# Side-chain swaps in a nanobody against a Streptomyces oxidase family protein

The target was a pyridoxamine 5'-phosphate oxidase family protein from Streptomyces.

Target sequence: MLRCRSLLSTHEVGRLAVPADSGPVVVPVDYSIVEGGIVFRTAPGTTPAQADGHQVAFEADRIDEAFSEGWSVLVRGPATTVTDPDEVARLEEQAYSAPWAGGRRDLWLRIEPVAVTGRRITVA

Starting nanobody, numbered sequentially along the chain: QLQLVESGGGLVQAGGSMRLSCAASGTILLYAVGWHRQAPGKQRELVAKIFPDDTDYDDSVKGRFTISRDNTKNTVYLQMNSLKVEDTAVYYCAATLVLRLGDTYWGQGTQVTVSS

Predicted complex (target, then binder):
Amino acid sequence: MLRCRSLLSTHEVGRLAVPADSGPVVVPVDYSIVEGGIVFRTAPGTTPAQADGHQVAFEADRIDEAFSEGWSVLVRGPATTVTDPDEVARLEEQAYSAPWAGGRRDLWLRIEPVAVTGRRITVA
Amino acid sequence: QLQLVESGGGLVQAGGSMRLSCAASGTILLYAVGWHRQAPGKQRELVAKIFPDDTDYDDSVKGRFTISRDNTKNTVYLQMNSLKVEDTAVYYCAATLVLRLGDTYWGQGTQVTVSS
């Protein structure tokens, strides 16, 4: 059976914390995990795009409601824009990115994990 | 694709100690990594698992085995103290992404033999 990764991927949302002049800003991002890093796609000039060149924090969780358990993970590390055209092509093939109309989402950003902390979640 | 290589197994006398290593081909920061063992004629069982900030142990090894990780070397260790003959098994390292259900990556295993 042949599977197309981009057609079968389920997209998940995390929270990106970016330093800003008036204090940190937290925004949702649709992310994928590729080669041990966090990747997401956005448009130039957006708050997620401002992460480029900064130390950022990223949080995501996964809750299995059927078993009342889950995981919360906090990742800290530098964010950079992916500029190598071959790497961009691999990301567009491998990582899920929600389709959109009416604009451009031409930037891929990658967070390189330097520190990861986690917490087990119990829903009771 | 993450590759895992175990080392450190061998022959040891009961009451002795041994340290296993699991070297990963890339960063393990987003993975839960565990040690499993399989004795002859038995099913593979989880021995110990390490998360970013937490560890779990099977009751049969609690207090005797310690799992740890060195993220700069992408390596997970299993320190085994007060070894018993019943600890004899092939020990396998396994890694699974913490945030997503996905394939578990396995090493080839390392033999641990505890003699009386």

Every structure and every verdict on binding here came from computation rather than measurement.

## 1. Leu30Phe, Pro52Trp, Val98Trp, Leu99Val

With Leu30Phe, Pro52Trp, Val98Trp and Leu99Val, the nanobody was predicted to bind far worse than the starting design, which served as the reference. Its Leu99 had lain against the target's Tyr31, Ile33, Ala60 and Val73. Shortening it while adding bulky aromatics may have spoiled the fit, but no reliable pose emerged to show how.

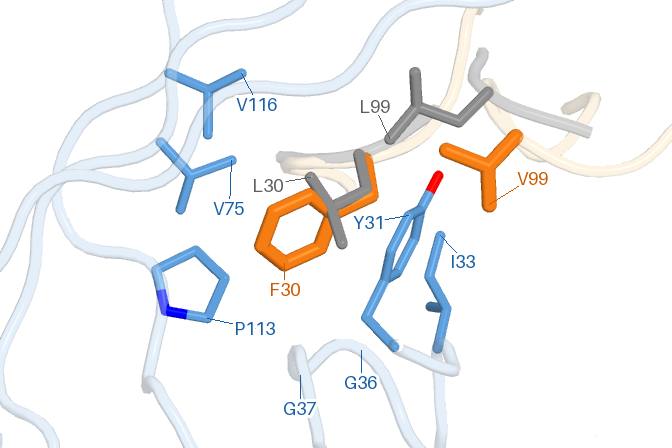
Leu99Val and Leu30Phe laid onto the reference pose, with old side chains gray, new ones orange and target residues, including Tyr31, Ile33 and Pro113, blue. Only one of the repeated predictions is pictured each time, with dashes for its possible hydrogen bonds; only those that persist from model to model count as bonds in the text.

## 2. Thr27Asn, Phe51Ile, Asp56Asn, Val98Lys

Thr27Asn, Phe51Ile, Asp56Asn and Val98Lys made a poorer predicted binder. In the reference, Phe51 and Val98 touched target Trp71, and Asp56 formed a salt bridge with target Arg120. The new arrangement was uncertain, though losing a ring and an acid, or bringing lysine to a nonpolar surface, could each have hurt.

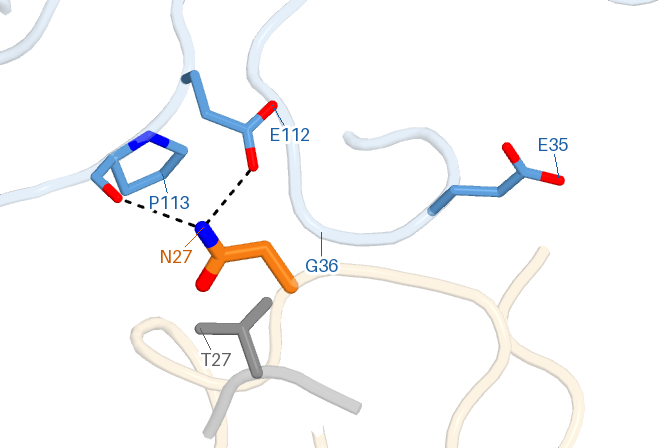
Thr27Asn beside target Glu35, Gly36 and Pro113.

## 3. Asp53Glu, Asp56Glu, Leu99Phe, Leu101Phe

The variant carrying Asp53Glu, Asp56Glu, Leu99Phe and Leu101Phe was expected to be a weaker binder. Binder Asp53 had hydrogen-bonded to the backbone of target Gly118, while Leu101 rested on target Arg62. Every swap preserved charge but added size, which suggested crowding, although the complex could not be modelled with confidence.

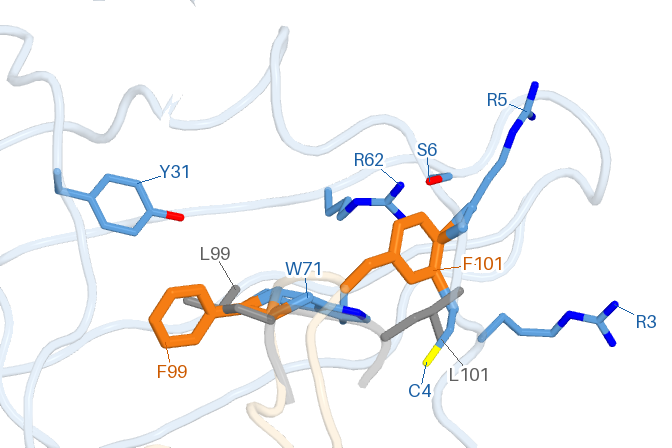
Leu99Phe and Leu101Phe with target Tyr31, Arg62 and Trp71.

## 4. Asp56Glu, Leu99Asn

Asp56Glu with Leu99Asn gave a much poorer predicted binder. Asparagine is close to leucine in size, but its amide needs hydrogen-bond partners that the side chains of target Ile33, Ala60 and Val73 cannot supply. That mismatch was a plausible cause, though no dependable structure supported it and the longer acid may have contributed.

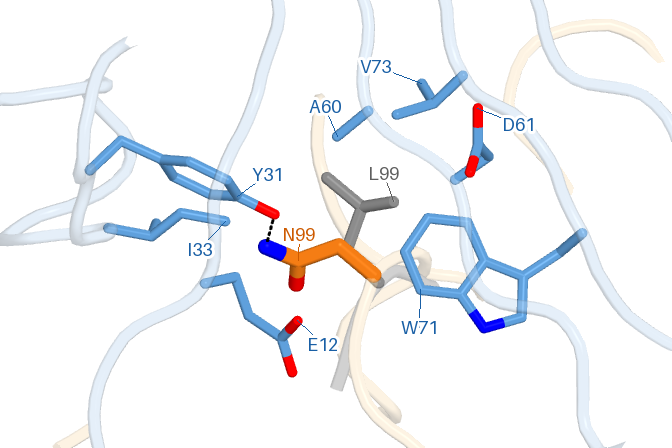
Leu99Asn with target Tyr31, Ile33, Ala60 and Val73.

## 5. Asp53Ser, Arg100Thr

Asp53Ser and Arg100Thr left predicted binding essentially unchanged, and neither was kept. Serine preserved the hydrogen bond to the backbone of target Gly118, so an acid seemed unnecessary there. Binder Arg100 had only grazed the surface, and the threonine's contact with target Glu12 brought no evident benefit.

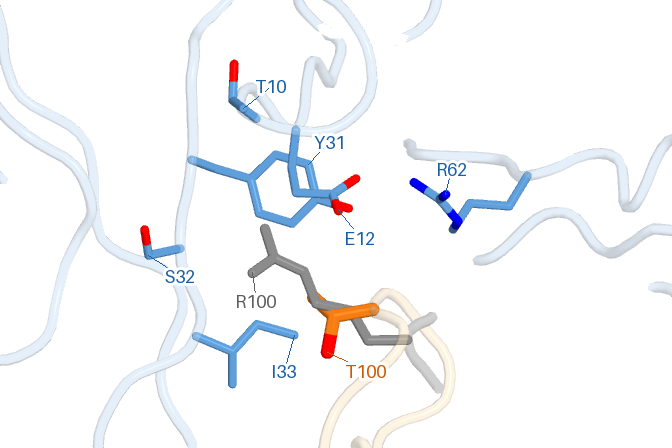
Arg100Thr near target Thr10, Glu12 and Arg62.

## 6. Pro52Ala, Arg100Asn

After Pro52Ala and Arg100Asn, the nanobody was predicted to bind far better, and it became the reference. Its Ala52 kept proline's contact with target Thr117 but gave up Val116, which binder Phe51 now reached. Binder Asn100 only brushed the target, and Asp53 lost its hydrogen bond. Removing the rigid proline may have let CDR2 settle differently, although this variant could not separate the two swaps.

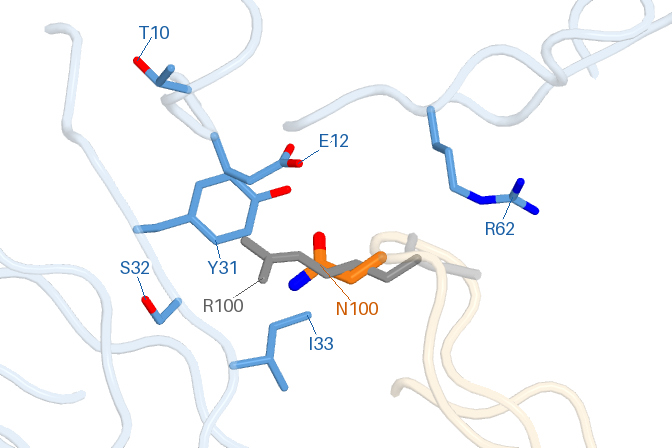
Arg100Asn near target Tyr31, Ile33 and Arg62.

## 7. Leu29Lys, Leu97Phe, Leu99Ile, Leu101Gln

Combining Leu29Lys, Leu97Phe, Leu99Ile and Leu101Gln produced a far poorer predicted binder than the new reference. Binder Lys29 traded packing for hydrogen bonds to the target backbone, and Phe97 added target Tyr31. Binder Ile99 left target Ile33 and met Arg62 and Trp71. Isoleucine's different branching may have fitted badly, but the contacts did not clearly explain so large a loss.

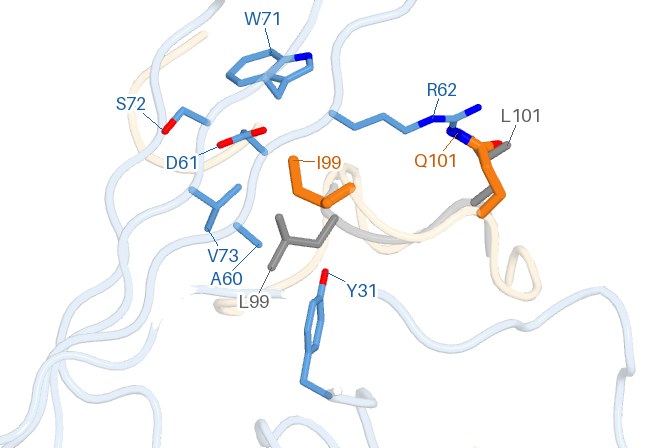
Leu99Ile and Leu101Gln with target Ala60, Arg62 and Val73.

## 8. Leu30Gln, Ala52Thr

A much weaker binder was expected from Leu30Gln and Ala52Thr. The reference's Leu30 nestled against target Ile33, Ile38 and Pro113, an unpromising setting for a polar amide. Threonine may also have been too bulky beside target Thr117. The pose was too uncertain to decide between these readings.

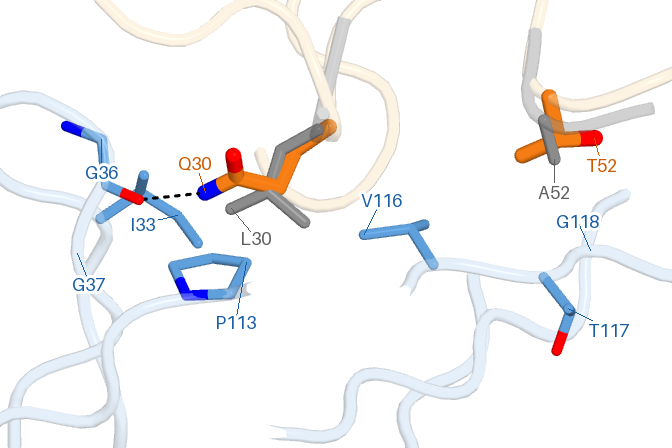
Leu30Gln and Ala52Thr with target Ile33, Pro113 and Thr117.

## 9. Asp54Glu, Leu99His

The Asp54Glu and Leu99His variant was predicted to bind far worse. Binder Asp54 had touched target Trp71 and paired with Arg120. No trustworthy placement was found, but the longer acid might have strained that pairing, while histidine brought a polar ring to leucine's largely hydrophobic site.

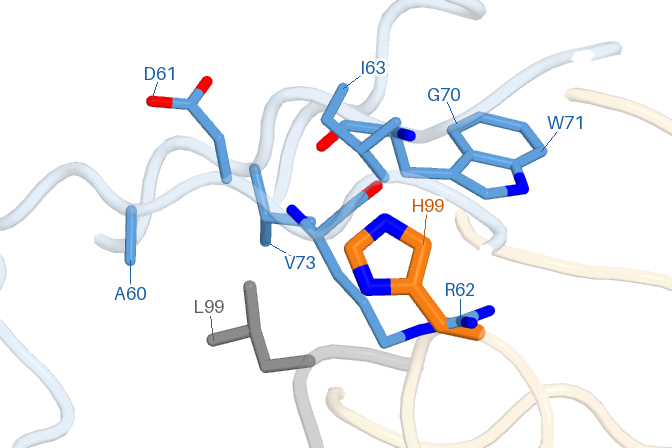
Leu99His laid onto the reference pose, near target Ala60, Asp61 and Val73.

## 10. Phe51Leu, Ala52Arg, Val98Tyr, Leu99Pro

Phe51Leu, Ala52Arg, Val98Tyr and Leu99Pro together yielded a much poorer predicted binder. Binder Phe51 had spanned target Trp71, Val73 and Val116, and binder Val98 had made a backbone hydrogen bond to target Arg62. An adjacent proline could have distorted that backbone, but with the geometry unresolved, no single swap could be blamed.

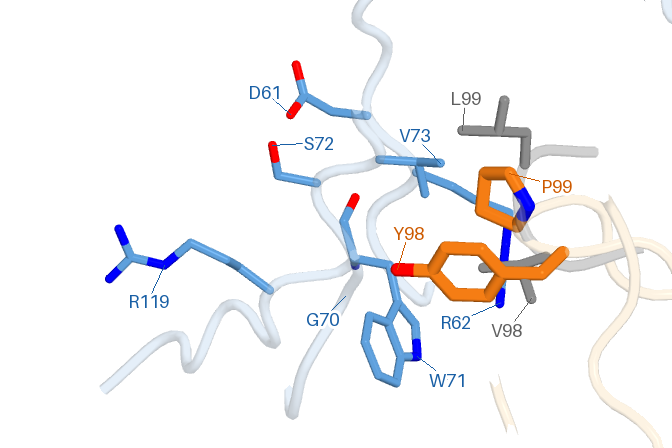
Leu99Pro and Val98Tyr superposed on the reference pose, near target Arg62, Trp71 and Val73.

## 11. Phe51Tyr, Val98Ile, Leu101Pro, Thr104Glu

With Phe51Tyr, Val98Ile, Leu101Pro and Thr104Glu, the design was predicted to bind worse. Its Tyr51 hydrogen-bonded to target Arg120 but left Val73 and Val116. The binder also lost the Asp54 salt bridge and the backbone hydrogen bond at position 98, losses that perhaps outweighed the gains. Its Pro101 stayed on target Arg62, and Glu104 found no lasting partner.

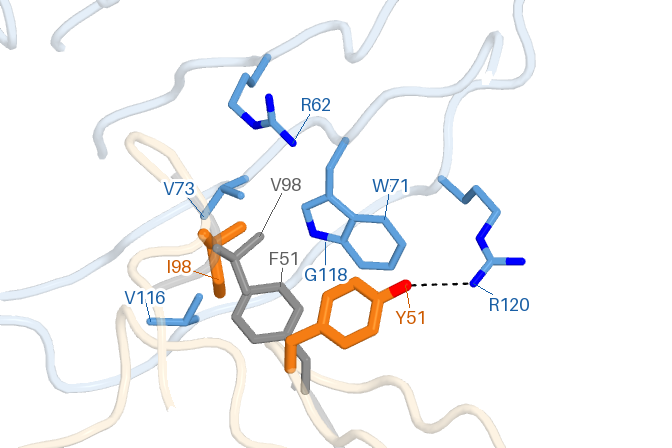
Phe51Tyr and Val98Ile with target Trp71, Val73 and Arg120.

## 12. Leu29Phe, Leu30Asp

Leu29Phe and Leu30Asp were expected to make a far weaker binder. The two leucines had covered a nonpolar stretch of the target around Ile33, Pro113 and Val116. Burying a carboxylate there would probably be costly, although the model offered no firm picture of the new contacts.

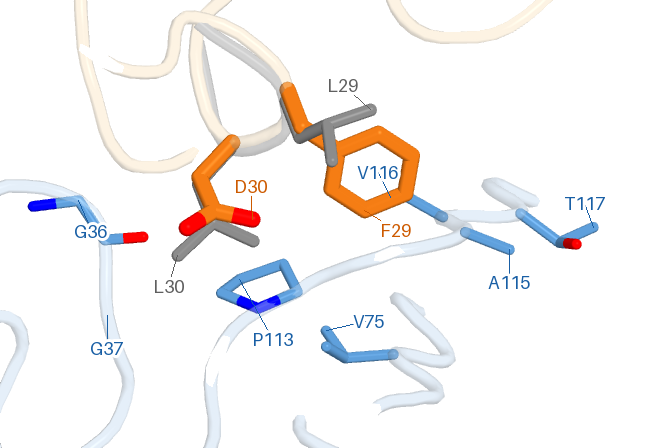
Leu29Phe and Leu30Asp laid onto the reference pose, near target Pro113 and Val116.

## 13. Val98Ile, Asn100Arg

The variant with Val98Ile and Asn100Arg was predicted to bind about as well as the reference, which was retained. Isoleucine reproduced valine's contacts with target Arg62 and Trp71, and arginine lay against target Glu12 and Ile33. Because restoring arginine had no apparent cost, Pro52Ala seemed the likelier source of the gain in variant 6.

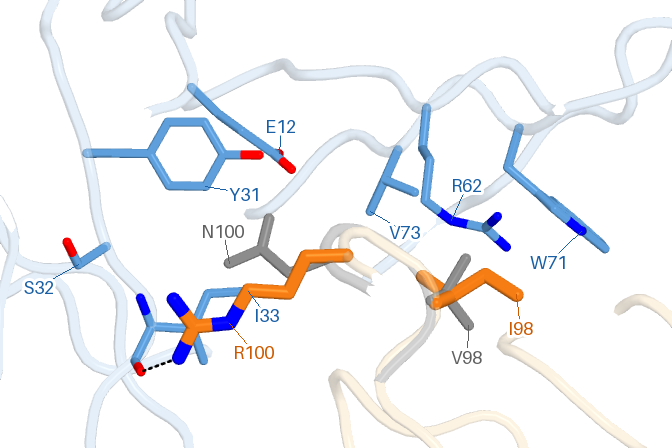
Asn100Arg and Val98Ile with target Glu12, Ile33, Arg62 and Trp71.

## 14. Leu97Met, Leu99Gly

Leu97Met plus Leu99Gly resulted in a far poorer predicted binder. Both leucines had leaned on target Ile33. Glycine removes the side chain and loosens the backbone, so it may have left a hollow at the interface, though the variant had no convincing pose.

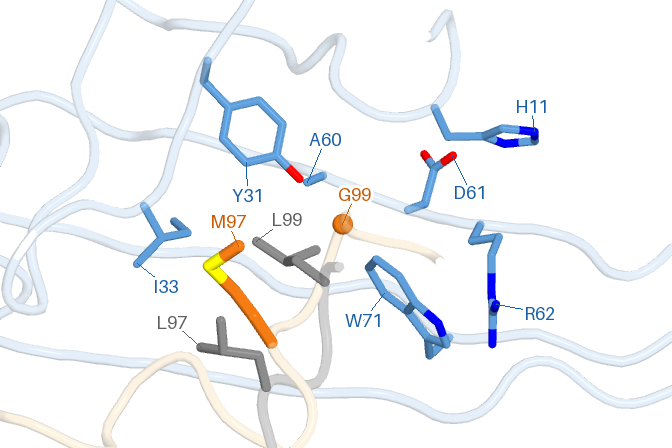
Leu99Gly and Leu97Met with target Tyr31, Ile33 and Ala60.

## 15. Leu29Ile, Leu30Pro, Leu99Tyr, Asn100Val

Bearing Leu29Ile, Leu30Pro, Leu99Tyr and Asn100Val, the nanobody was predicted to bind much worse. Its Leu30 and Leu99 had converged on target Ile33 from different loops. Their replacements could not be placed reliably, but proline may have bent CDR1, and tyrosine may have been too large for its site.

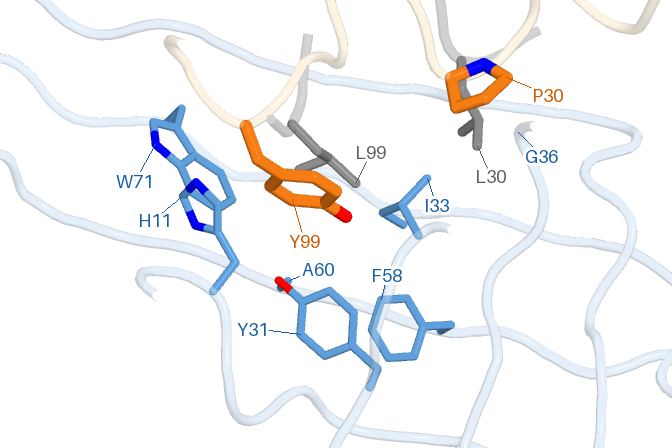
Leu99Tyr and Leu30Pro with target Tyr31, Ile33 and Ala60.

## 16. Phe51Tyr, Ala52Leu, Asp54Trp, Leu101Asp

Phe51Tyr, Ala52Leu, Asp54Trp and Leu101Asp led to a poorer predicted binder. Binder Asp101 gained a salt bridge with target Arg62, but Trp54 replaced the one to target Arg120 with packing. Binder Tyr51 again exchanged nonpolar contacts for a hydrogen bond, and positions 51, 54 and 98 all lost touch with target Trp71. Uncovering that ring may have cost more than the new contacts returned.

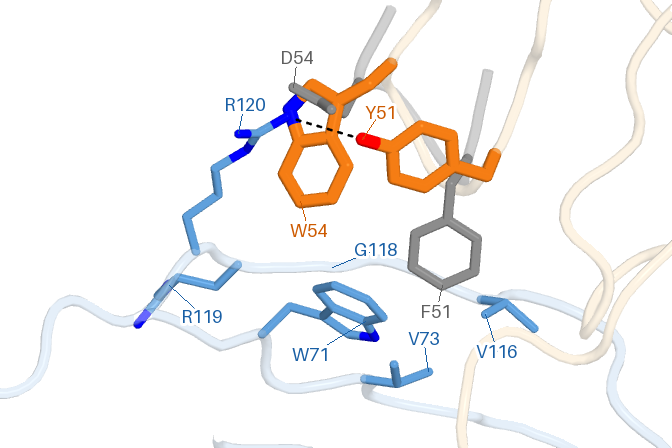
Asp54Trp and Phe51Tyr with target Trp71, Gly118 and Arg120.

## 17. Leu29Lys, Ala32Glu, Leu101Pro, Gly102Glu

The design with Leu29Lys, Ala32Glu, Leu101Pro and Gly102Glu was expected to be a stronger binder and became the reference. Its Glu102 formed a salt bridge with target Arg62, where glycine had made no steady contact, and Pro101 lay against the same arginine. Binder Lys29 hydrogen-bonded to the backbone of target Pro113, while Glu32 skimmed target Trp71 and Arg120. The added charge pair was a plausible contributor, but no swap was tested alone.

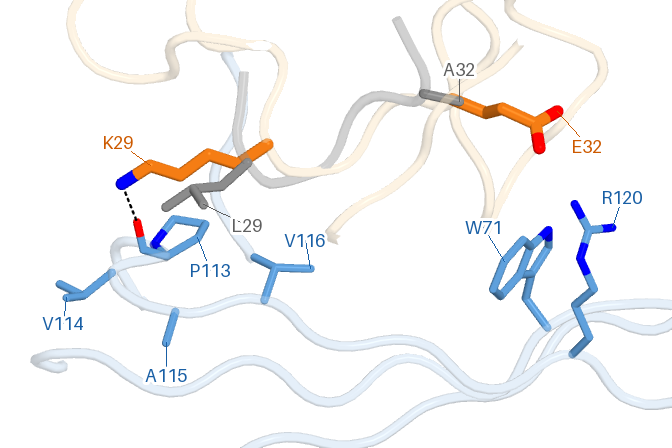
Leu29Lys and Ala32Glu with target Trp71, Pro113 and Arg120.

## 18. Lys29Leu, Glu32Asp, Phe51Glu, Asn100Arg

Lys29Leu, Glu32Asp, Phe51Glu and Asn100Arg made a much poorer predicted binder and were not kept. Glutamate held none of phenylalanine's contacts, the pose shifted, and binder Asp54 parted from target Trp71 and Arg120. New salt bridges, from Asp32 to target Arg119 and from Arg100 to target Glu12, apparently could not compensate.

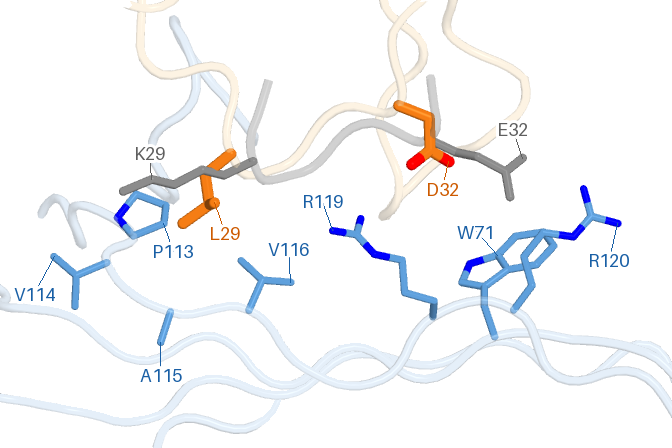
Lys29Leu and Glu32Asp with target Pro113, Val116 and Arg119.

## The resulting design and the target's preferences

The best design was variant 17, carrying Leu29Lys, Ala32Glu, Pro52Ala, Arg100Asn, Leu101Pro and Gly102Glu. It was predicted to bind far better than the starting nanobody, with moderate confidence in the modelled interface.

Final sequence: QLQLVESGGGLVQAGGSMRLSCAASGTIKLYEVGWHRQAPGKQRELVAKIFADDTDYDDSVKGRFTISRDNTKNTVYLQMNSLKVEDTAVYYCAATLVLNPEDTYWGQGTQVTVSS

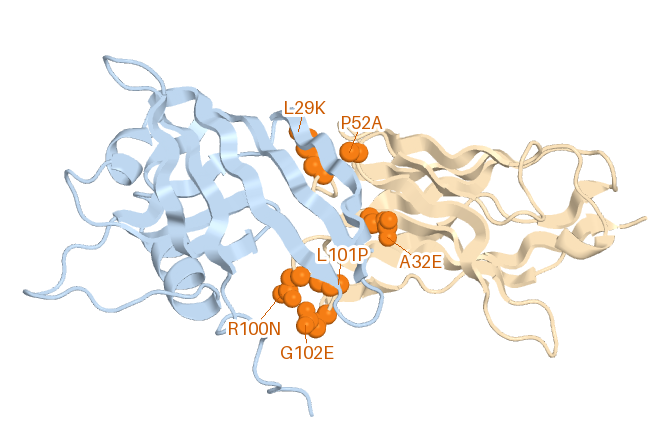
The final complex, with the target pale blue, the binder pale orange and side chains that differ from the start as orange spheres.

The predictions favored a hydrophobic centre: Leu99 against target Tyr31, Ile33, Ala60 and Val73; Leu30 against target Ile33, Pro113 and Val116; and Phe51 across target Trp71, Val73 and Val116. Every variant that altered one of these three fared worse, although always alongside other swaps. The binder's Leu97 and a valine or isoleucine at 98 completed the packing.

Around that centre, the models preferred a small alanine at binder position 52 and acids at 54 and 102, facing target Arg120 and Arg62. Position 100 accepted several polar residues, and lysine at 29 and proline at 101 were compatible with a good predicted fit. The changes to avoid were polar, charged or reshaped replacements for the central leucines and phenylalanine, and new hydrogen bonds or salt bridges gained at the expense of their packing.